# Reading a minibinder's interface with a BlaI/MecI/CopY regulator

The binder covers a surface where a helix of the target lies beside strands bearing lysine and arginine. The target is a BlaI/MecI/CopY family transcriptional regulator from Bacillota, and the binder is a helical miniprotein of 89 residues.

Target sequence: MKKLPDSEFEIMKTVWANEPPISTNEIIAGLGGDKSWKPQTVLTLLVRLIERGFLRSEKNGKERIYFPLIAEEEYLQFETESFIEKFHQNSFLSLVNTLYKGKNLDDSELNELERWLKEKE

Starting binder: GRPPLTAYTEPGAAIFRRYGVDVTEDEVREMLRDIEEDEALLLDADGNVNLDVAMIFMVLDYLENGKASAEEAERITAYLASKYQDYVQ

This is the structural model for those sequences.
Amino acid sequence: MKKLPDSEFEIMKTVWANEPPISTNEIIAGLGGDKSWKPQTVLTLLVRLIERGFLRSEKNGKERIYFPLIAEEEYLQFETESFIEKFHQNSFLSLVNTLYKGKNLDDSELNELERWLKEKE
Amino acid sequence: GRPPLTAYTEPGAAIFRRYGVDVTEDEVREMLRDIEEDEALLLDADGNVNLDVAMIFMVLDYLENGKASAEEAERITAYLASKYQDYVQ
């Protein structure tokens, strides 16, 4: 599995936010916000995602419909593990320390982490 | 009044020839005839065929019908990505 470029990740977020299958038109409609997505661009990225093994497609009448082959949780676990490996040498403590020094962990979160660790033994 | 998608058989064949995929014009014509996707997606704001969309659907059909080798699929998808990725803004 490979890390997705940002625009391919945006498409997968739209796919994962919906019950499969999802049509091309539904994907394009879900890609709202502050970007303009041309149909040919969305389709090109869908072809890339199929080639990468994230999606498969089939025709259903006048629609092409898509099925995710990799679950969102599975991809997020991959990304998280890759980030910790690359930037923290597989050290959970290194990640926590970085977040603490950046003030991204408040006292409530630290207490929850402490409780969770005690439960796991 | 607009031409059928099969009128674009030569541009379609050119995509496959660019990457060494040996398809006949008759095969390309059949793939274009089989495109039945929603006309709202296939047409631009002026009601003309969005040829880029039509060609991408043709490539999708080719890839999904198992005709492409793994190497051919990679070449075609890389070409499409390089050609159209700049329109994401």

The target helix presents Gln40, Leu43, Thr44, Val47 and Arg48 to the binder's helices 3 and 4. The target strands present Ser57, Lys59 and Arg64 to helices 2 and 3. All structures and outcomes here are computed predictions, untested by experiment. Each mutant is compared with its parent, the best design up to that point.

## Helix 3 and the target's strands

With E64R, E74D and A81R, would the binder be expected to hold the target more firmly?

Prediction: No, far less firmly. In the parent, binder Glu64 hydrogen-bonds to target Ser57 and forms a salt bridge with target Arg64, while binder Ala81 rests against target Arg48. The mutant cannot be placed reliably. Each new arginine would face a target arginine, so repulsion is plausible, though no mutation is tested alone.

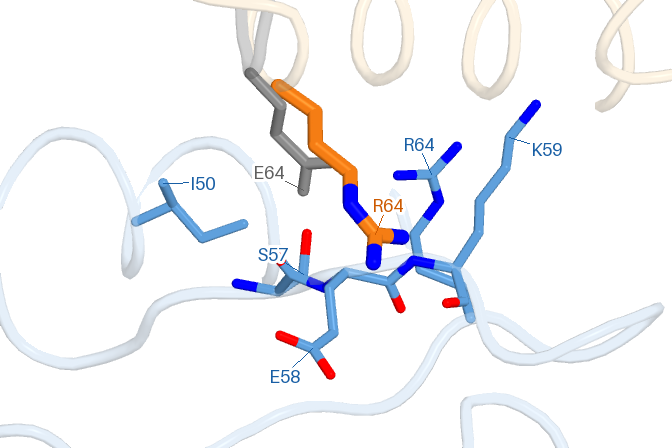
E64R, with the mutant laid onto the parent's pose, shows the old side chain in gray, the new in orange and target residues including Ser57 and Arg64 in blue. Here and below, any dashes link polar atoms that lie close in one sampled model; the text counts only contacts that most of the models share.

Is predicted binding lower or higher after L63I?

Prediction: Higher, and this mutant becomes the parent. Leucine and isoleucine alike only graze target Val47. Nearby, binder Leu60 and Glu64 gain contact with target Ile50, while binder Val53 loses its packing against target Pro39, as does binder Ala81 against target Arg48. Isoleucine branches closer to the backbone and may adjust how helix 3 sits.

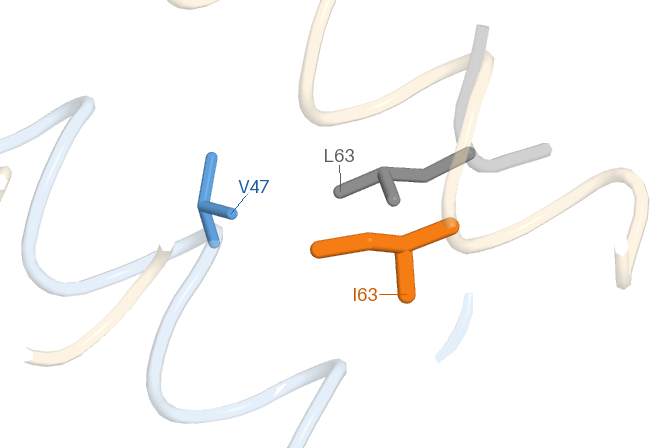
L63I is shown beside target Val47.

Which direction does modelled binding move with F57A, E64K, D86E and Y87D?

Prediction: Steeply downward. Binder Phe57 normally covers target Leu43, and binder Glu64 engages target Ile50, Ser57 and Arg64; the two tail residues make little contact. No dependable pose emerges for the mutant. Removing an aromatic ring and putting lysine opposite arginine could each hurt, but their effects cannot be separated.

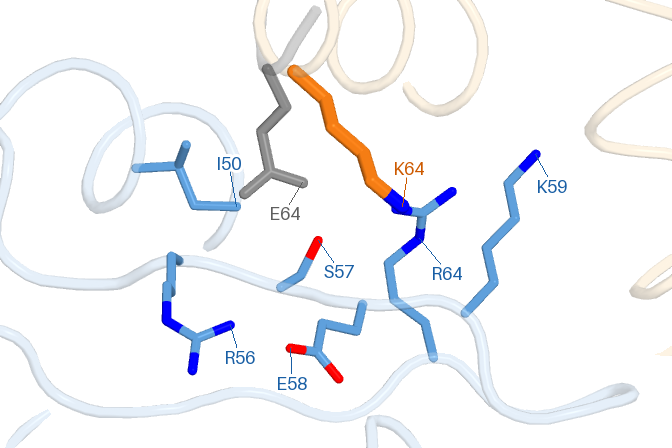
E64K is overlaid on the parent's pose near target Ser57, Lys59 and Arg64.

What happens to computed binding with D38N, I63L and E64Q?

Prediction: It gets much weaker. The mutant's position on the target becomes uncertain. In the parent, binder Asp38 bonds to target Lys62 backbone to backbone, which asparagine could also do. I63L undoes the earlier gain, and E64Q removes a charge facing target Arg64, making these the likelier causes.

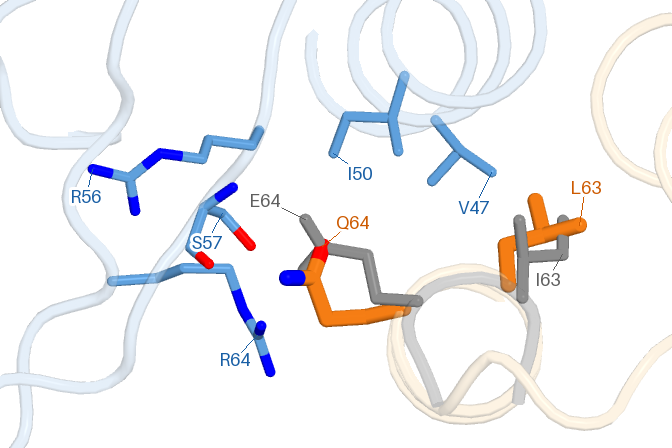
E64Q and I63L are overlaid on the parent's pose near target Val47, Ile50, Ser57 and Arg64.

## The central helices and the binder's tail

Does I56L raise predicted binding?

Prediction: It doesn't; binding is about flat, and the parent stays. Like isoleucine, binder Leu56 lies against target Gln40 and Leu43, and it also reaches Thr44. Binder Ala81 regains target Arg48, while binder Glu64 loses its salt bridge to target Arg64. The site seems to accept either of these equally sized hydrophobic residues.

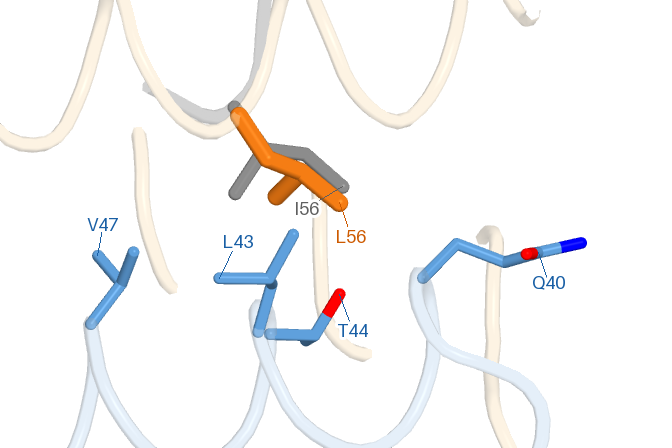
I56L is shown with target Gln40, Leu43, Thr44 and Val47.

Is the combination I63V, A81E and Y87E modelled as affinity-enhancing, affinity-reducing or affinity-neutral?

Prediction: Affinity-neutral, and it is not kept. Binder Val63 meets target Glu51, and binder Glu87 gives up the tyrosine's faint contacts. Binder Glu81 forms a salt bridge with target Arg48 but also approaches target Glu8, so attraction and repulsion may offset each other. Binder Glu64 again loses its salt bridge.

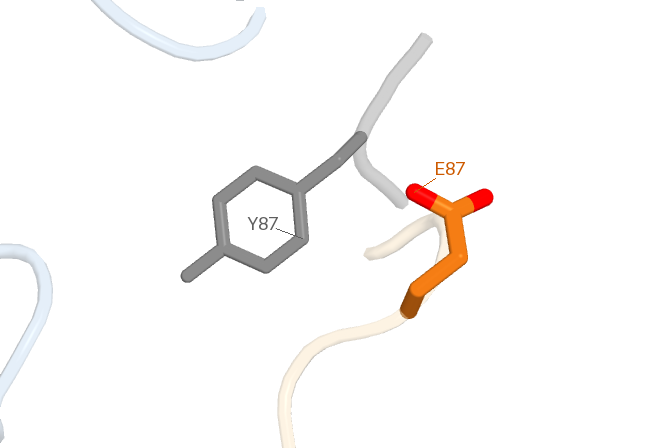
Y87E is shown with the parent laid onto the mutant's pose and no target residue near enough to draw.

Would D86S give the binder a firmer predicted hold?

Prediction: No, a weaker one. Neither aspartate nor serine at this tail position touches the target consistently, and the contact that disappears is elsewhere, in the packing of binder Thr77 against target Arg48. The local contacts do not explain the decline.

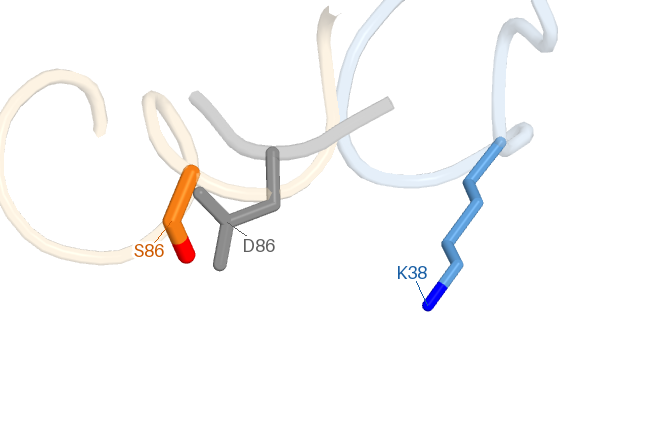
D86S is shown near target Lys38.

Is computed binding lower or higher after Y87F?

Prediction: Lower. Binder Tyr87 brushes target Ser36 and Lys38, whereas phenylalanine brushes target Ser7. Binder Val88 loses target Trp37, although binder Ala81 regains target Arg48. Removing the hydroxyl may let the ring, and the tail with it, settle less favorably.

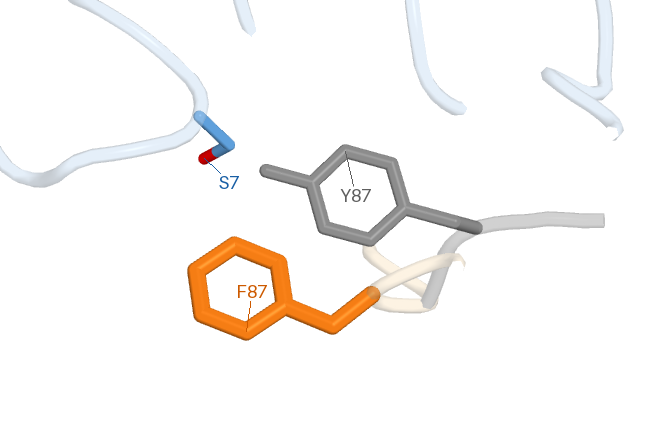
Y87F is shown near target Ser7, with the parent laid onto the mutant's pose.

## The target's helical face and its charged border

Which way does predicted binding move with I56L, D61E and T77V?

Prediction: Far downward. Binder Leu56 keeps the isoleucine's partners. Binder Asp61 pairs with target Lys59 and Arg64, but the longer glutamate retains only Arg64, which also loses its salt bridge to binder Glu37. Binder Thr77 touches target Val47, Arg48 and Glu51 and hydrogen-bonds to Arg48; valine keeps just the packing against Arg48. Since I56L alone is neutral, the other mutations or the combination probably account for the loss.

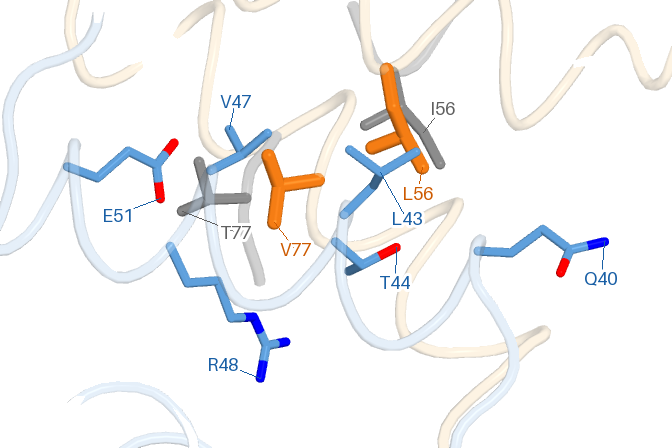
I56L and T77V are shown along target Gln40, Leu43, Val47 and Arg48.

What becomes of modelled binding with E37W?

Prediction: It gets weaker. Binder Glu37, in helix 2, forms a salt bridge with target Arg64, whereas tryptophan merely skims target Lys62. Binder Glu36 takes over the bridge, and binder Asp38 loses its backbone bond to target Lys62. A bulky neutral ring seems a poor substitute for an acid on this basic edge.

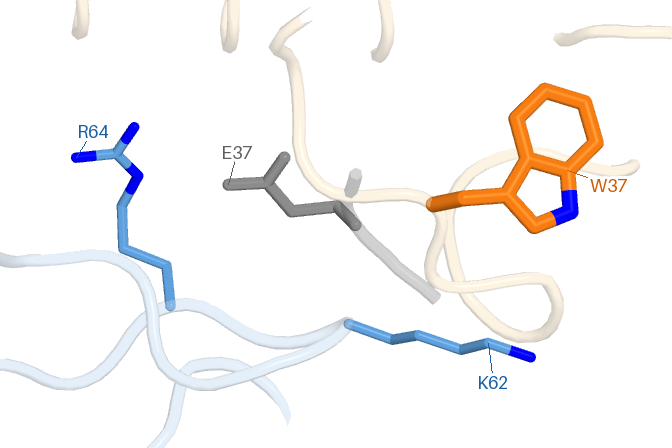
E37W is shown with target Lys62 and Arg64.

Is I56Y expected to raise binding?

Prediction: It isn't; it lowers binding sharply. Binder Ile56 fits against target Gln40 and Leu43, and with tyrosine there is no trustworthy arrangement of the complex. Given that leucine is tolerated, the large ring with its polar tip probably does not fit between the helices.

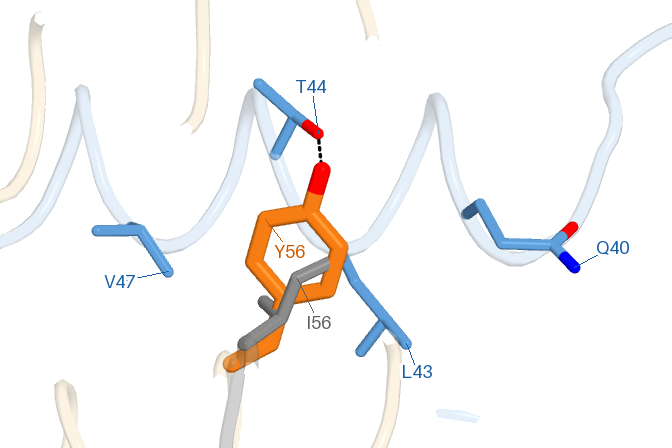
I56Y is shown with target Gln40, Leu43, Thr44 and Val47.

Do I56L, Y62F and T77V together enhance predicted affinity, reduce it or leave it alone?

Prediction: They enhance it greatly, and all three join Ile63 in the new parent. Binder Leu56 keeps target Gln40 and Leu43. Binder Val77 gives up the threonine's hydrogen bond but nestles against target Thr44, Val47 and Arg48, whose carbon atoms suit a nonpolar neighbor. Binder Asn50 gains a hydrogen bond to target Gln40 and binder Val59 reaches target Val47, while helix 2 loses polar contacts.

Binder residue 62 has no lasting target contact before or after. Yet I56L and T77V fare badly when accompanied by D61E instead, so the third mutation matters. Phe62 may help through the binder's own packing, keeping Asp61 may help, or both.

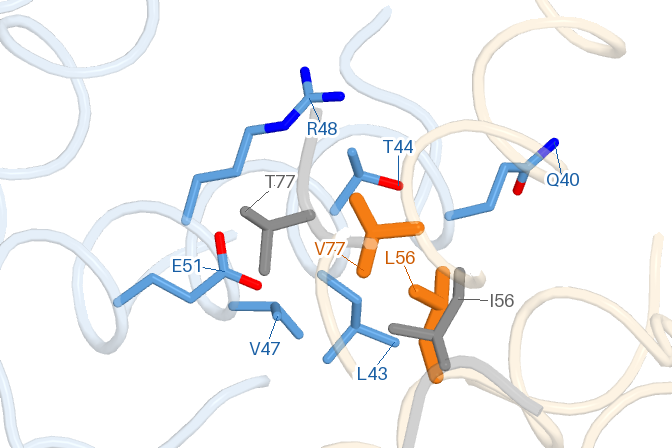
I56L and T77V are shown with target Leu43, Thr44, Val47 and Arg48.

## Around target Gln40 and Leu43

If the binder carried N50Q, L56M and D61F, would its modelled grip be firmer?

Prediction: No, far looser. Binder Gln50 loses the asparagine's hydrogen bond to target Gln40, and binder Met56 leaves that residue for target Thr44 and Val47 while keeping Leu43. Binder Phe61 cannot replace the aspartate's salt bridge to target Arg64. Binder Tyr84 also parts from target Gln40. The lost polar contacts may outweigh the new packing, with no single mutation identifiable as the cause.

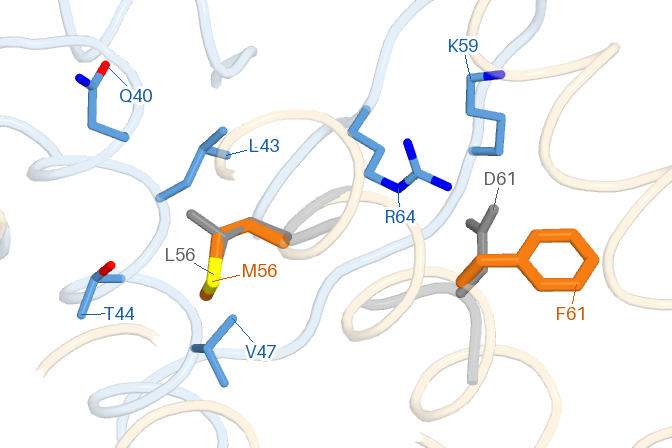
L56M and D61F are shown with target Gln40, Leu43, Val47 and Arg64.

Is binding expected to be lower or higher after A13V?

Prediction: Much lower. Binder residue 13 lies in helix 1 and makes no stable target contact in either form. Binder Tyr84 loses its hydrogen bond to the backbone of target Gln40. An indirect effect on the fold is possible, but the contacts do not explain so large a drop.

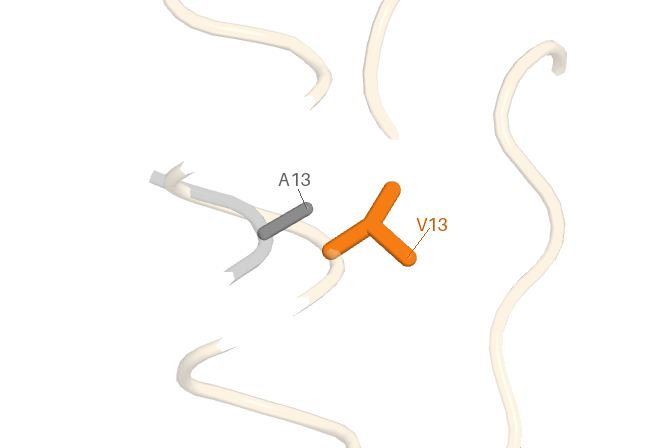
A13V is shown with no target residue close enough to draw.

In which direction do L41V, N50D and F57W move computed binding?

Prediction: Downward. Binder Leu41 spans target Thr24, Asn25 and Pro39, while the shorter valine reaches only Asn25. Binder Asp50 preserves the hydrogen bond to target Gln40, and binder Trp57 adds target Thr24 and Arg64 to Leu43. Binder Tyr84 again loses its bond to the target backbone. The larger ring may fail to repay the lost packing, though the mutations are not separated.

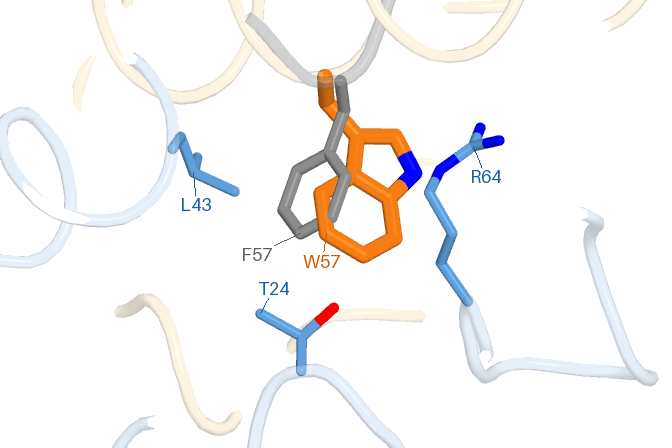
F57W is shown with target Thr24, Leu43 and Arg64.

## The patch opposite target Arg64

What happens to predicted binding with D61N, E64Q, V77I and K83L?

Prediction: It gets far weaker. Binder Asp61 and Glu64 both pair with target Arg64 in the parent, and the amides keep their shape while removing their charge. That could explain why the mutant has no well-defined placement. However, V77I also adds bulk against the target helix, and K83L changes a residue outside the interface.

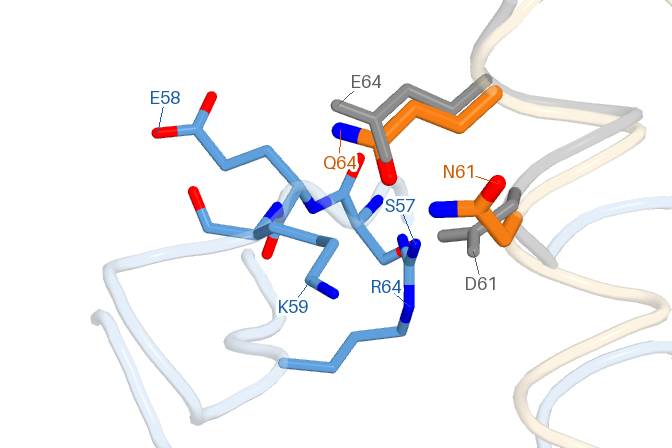
E64Q and D61N are overlaid on the parent's pose near target Glu58, Lys59 and Arg64.

Do A13V, D61E, I63L and Y84H raise modelled binding?

Prediction: They do, and this mutant becomes the parent. Binder Glu61 keeps the salt bridge to target Arg64, and binder Leu63, like isoleucine, lightly touches target Val47 and Ile50. Binder Val13 stays off the interface, and His84 gives up the tyrosine's contacts with target Gln40. These contacts do not explain the gain. A13V, D61E and I63L all appear in earlier losing mutants, which suggests that their effects depend on the surrounding sequence.

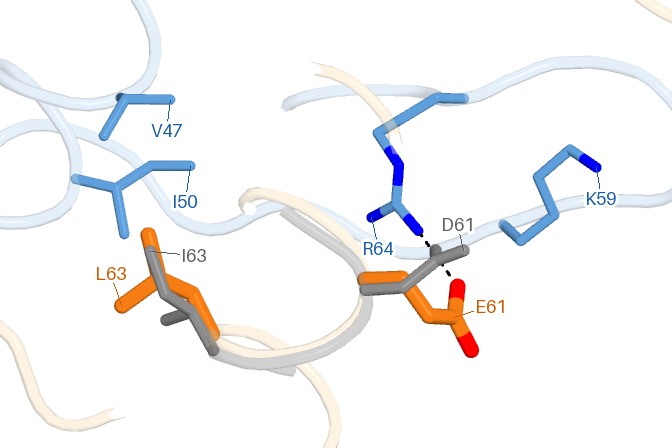
D61E and I63L are shown with target Val47, Ile50, Lys59 and Arg64.

Is the set D38R, V53L, E61L and E64D predicted to be affinity-enhancing, affinity-reducing or affinity-neutral?

Prediction: Strongly affinity-reducing. The mutant finds no convincing position. Of the binder's acids paired with target Arg64, E61L removes one and E64D shortens the other. D38R puts a positive charge near target Lys62, and V53L enlarges a residue seated against target Pro39, Gln40 and Leu43. Poorer charge matching and crowding could both contribute.

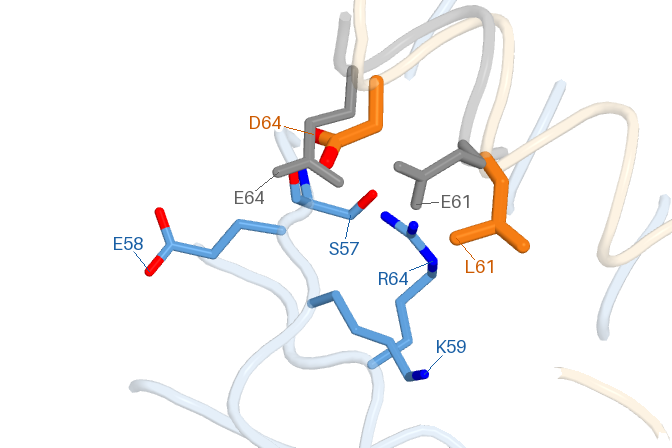
E64D and E61L are overlaid on the parent's pose near target Glu58, Lys59 and Arg64.

## The whole interface

The best design is the parent formed by A13V, D61E, I63L and Y84H, and it is predicted to bind far better than the starting binder. Relative to the start, it carries A13V, I56L, D61E, Y62F, T77V and Y84H, with position 63 back to leucine.

Final binder: GRPPLTAYTEPGVAIFRRYGVDVTEDEVREMLRDIEEDEALLLDADGNVNLDVAMLFMVLEFLENGKASAEEAERIVAYLASKHQDYVQ

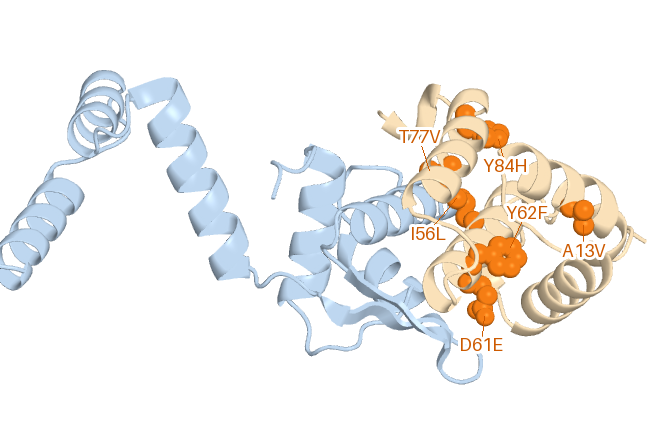
The final complex shows the target in pale blue, the binder in pale orange and side chains that differ from the start as orange spheres.

The predictions favor a closely fitted hydrophobic face against the target helix. Binder Val53, Leu56 and Phe57 gather around target Leu43, and binder Val59, Leu60 and Val77 around target Val47. Position 56 accepts leucine or isoleucine, but tyrosine is best avoided. At the edge, binder Leu41 covers target Pro39 and binder Asn50 hydrogen-bonds to target Gln40.

They also favor acids opposite the target's basic residues: binder Glu74 near target Arg48, binder Asp86 near target Lys38, and binder positions 61 and 64 near target Arg64. Position 61 takes aspartate or glutamate, depending on context. Glutamate is the safest choice at binder position 64, since every mutant replacing it loses a reliable pose, although each carries other mutations too and the salt bridge itself can lapse without a predicted cost.

Overall, the predictions disfavor neutralizing or reversing that acidic patch. They also favor judging peripheral binder positions such as 13, 62, 63 and 87 together with the rest of the sequence, because little contact with the target does not guarantee little effect.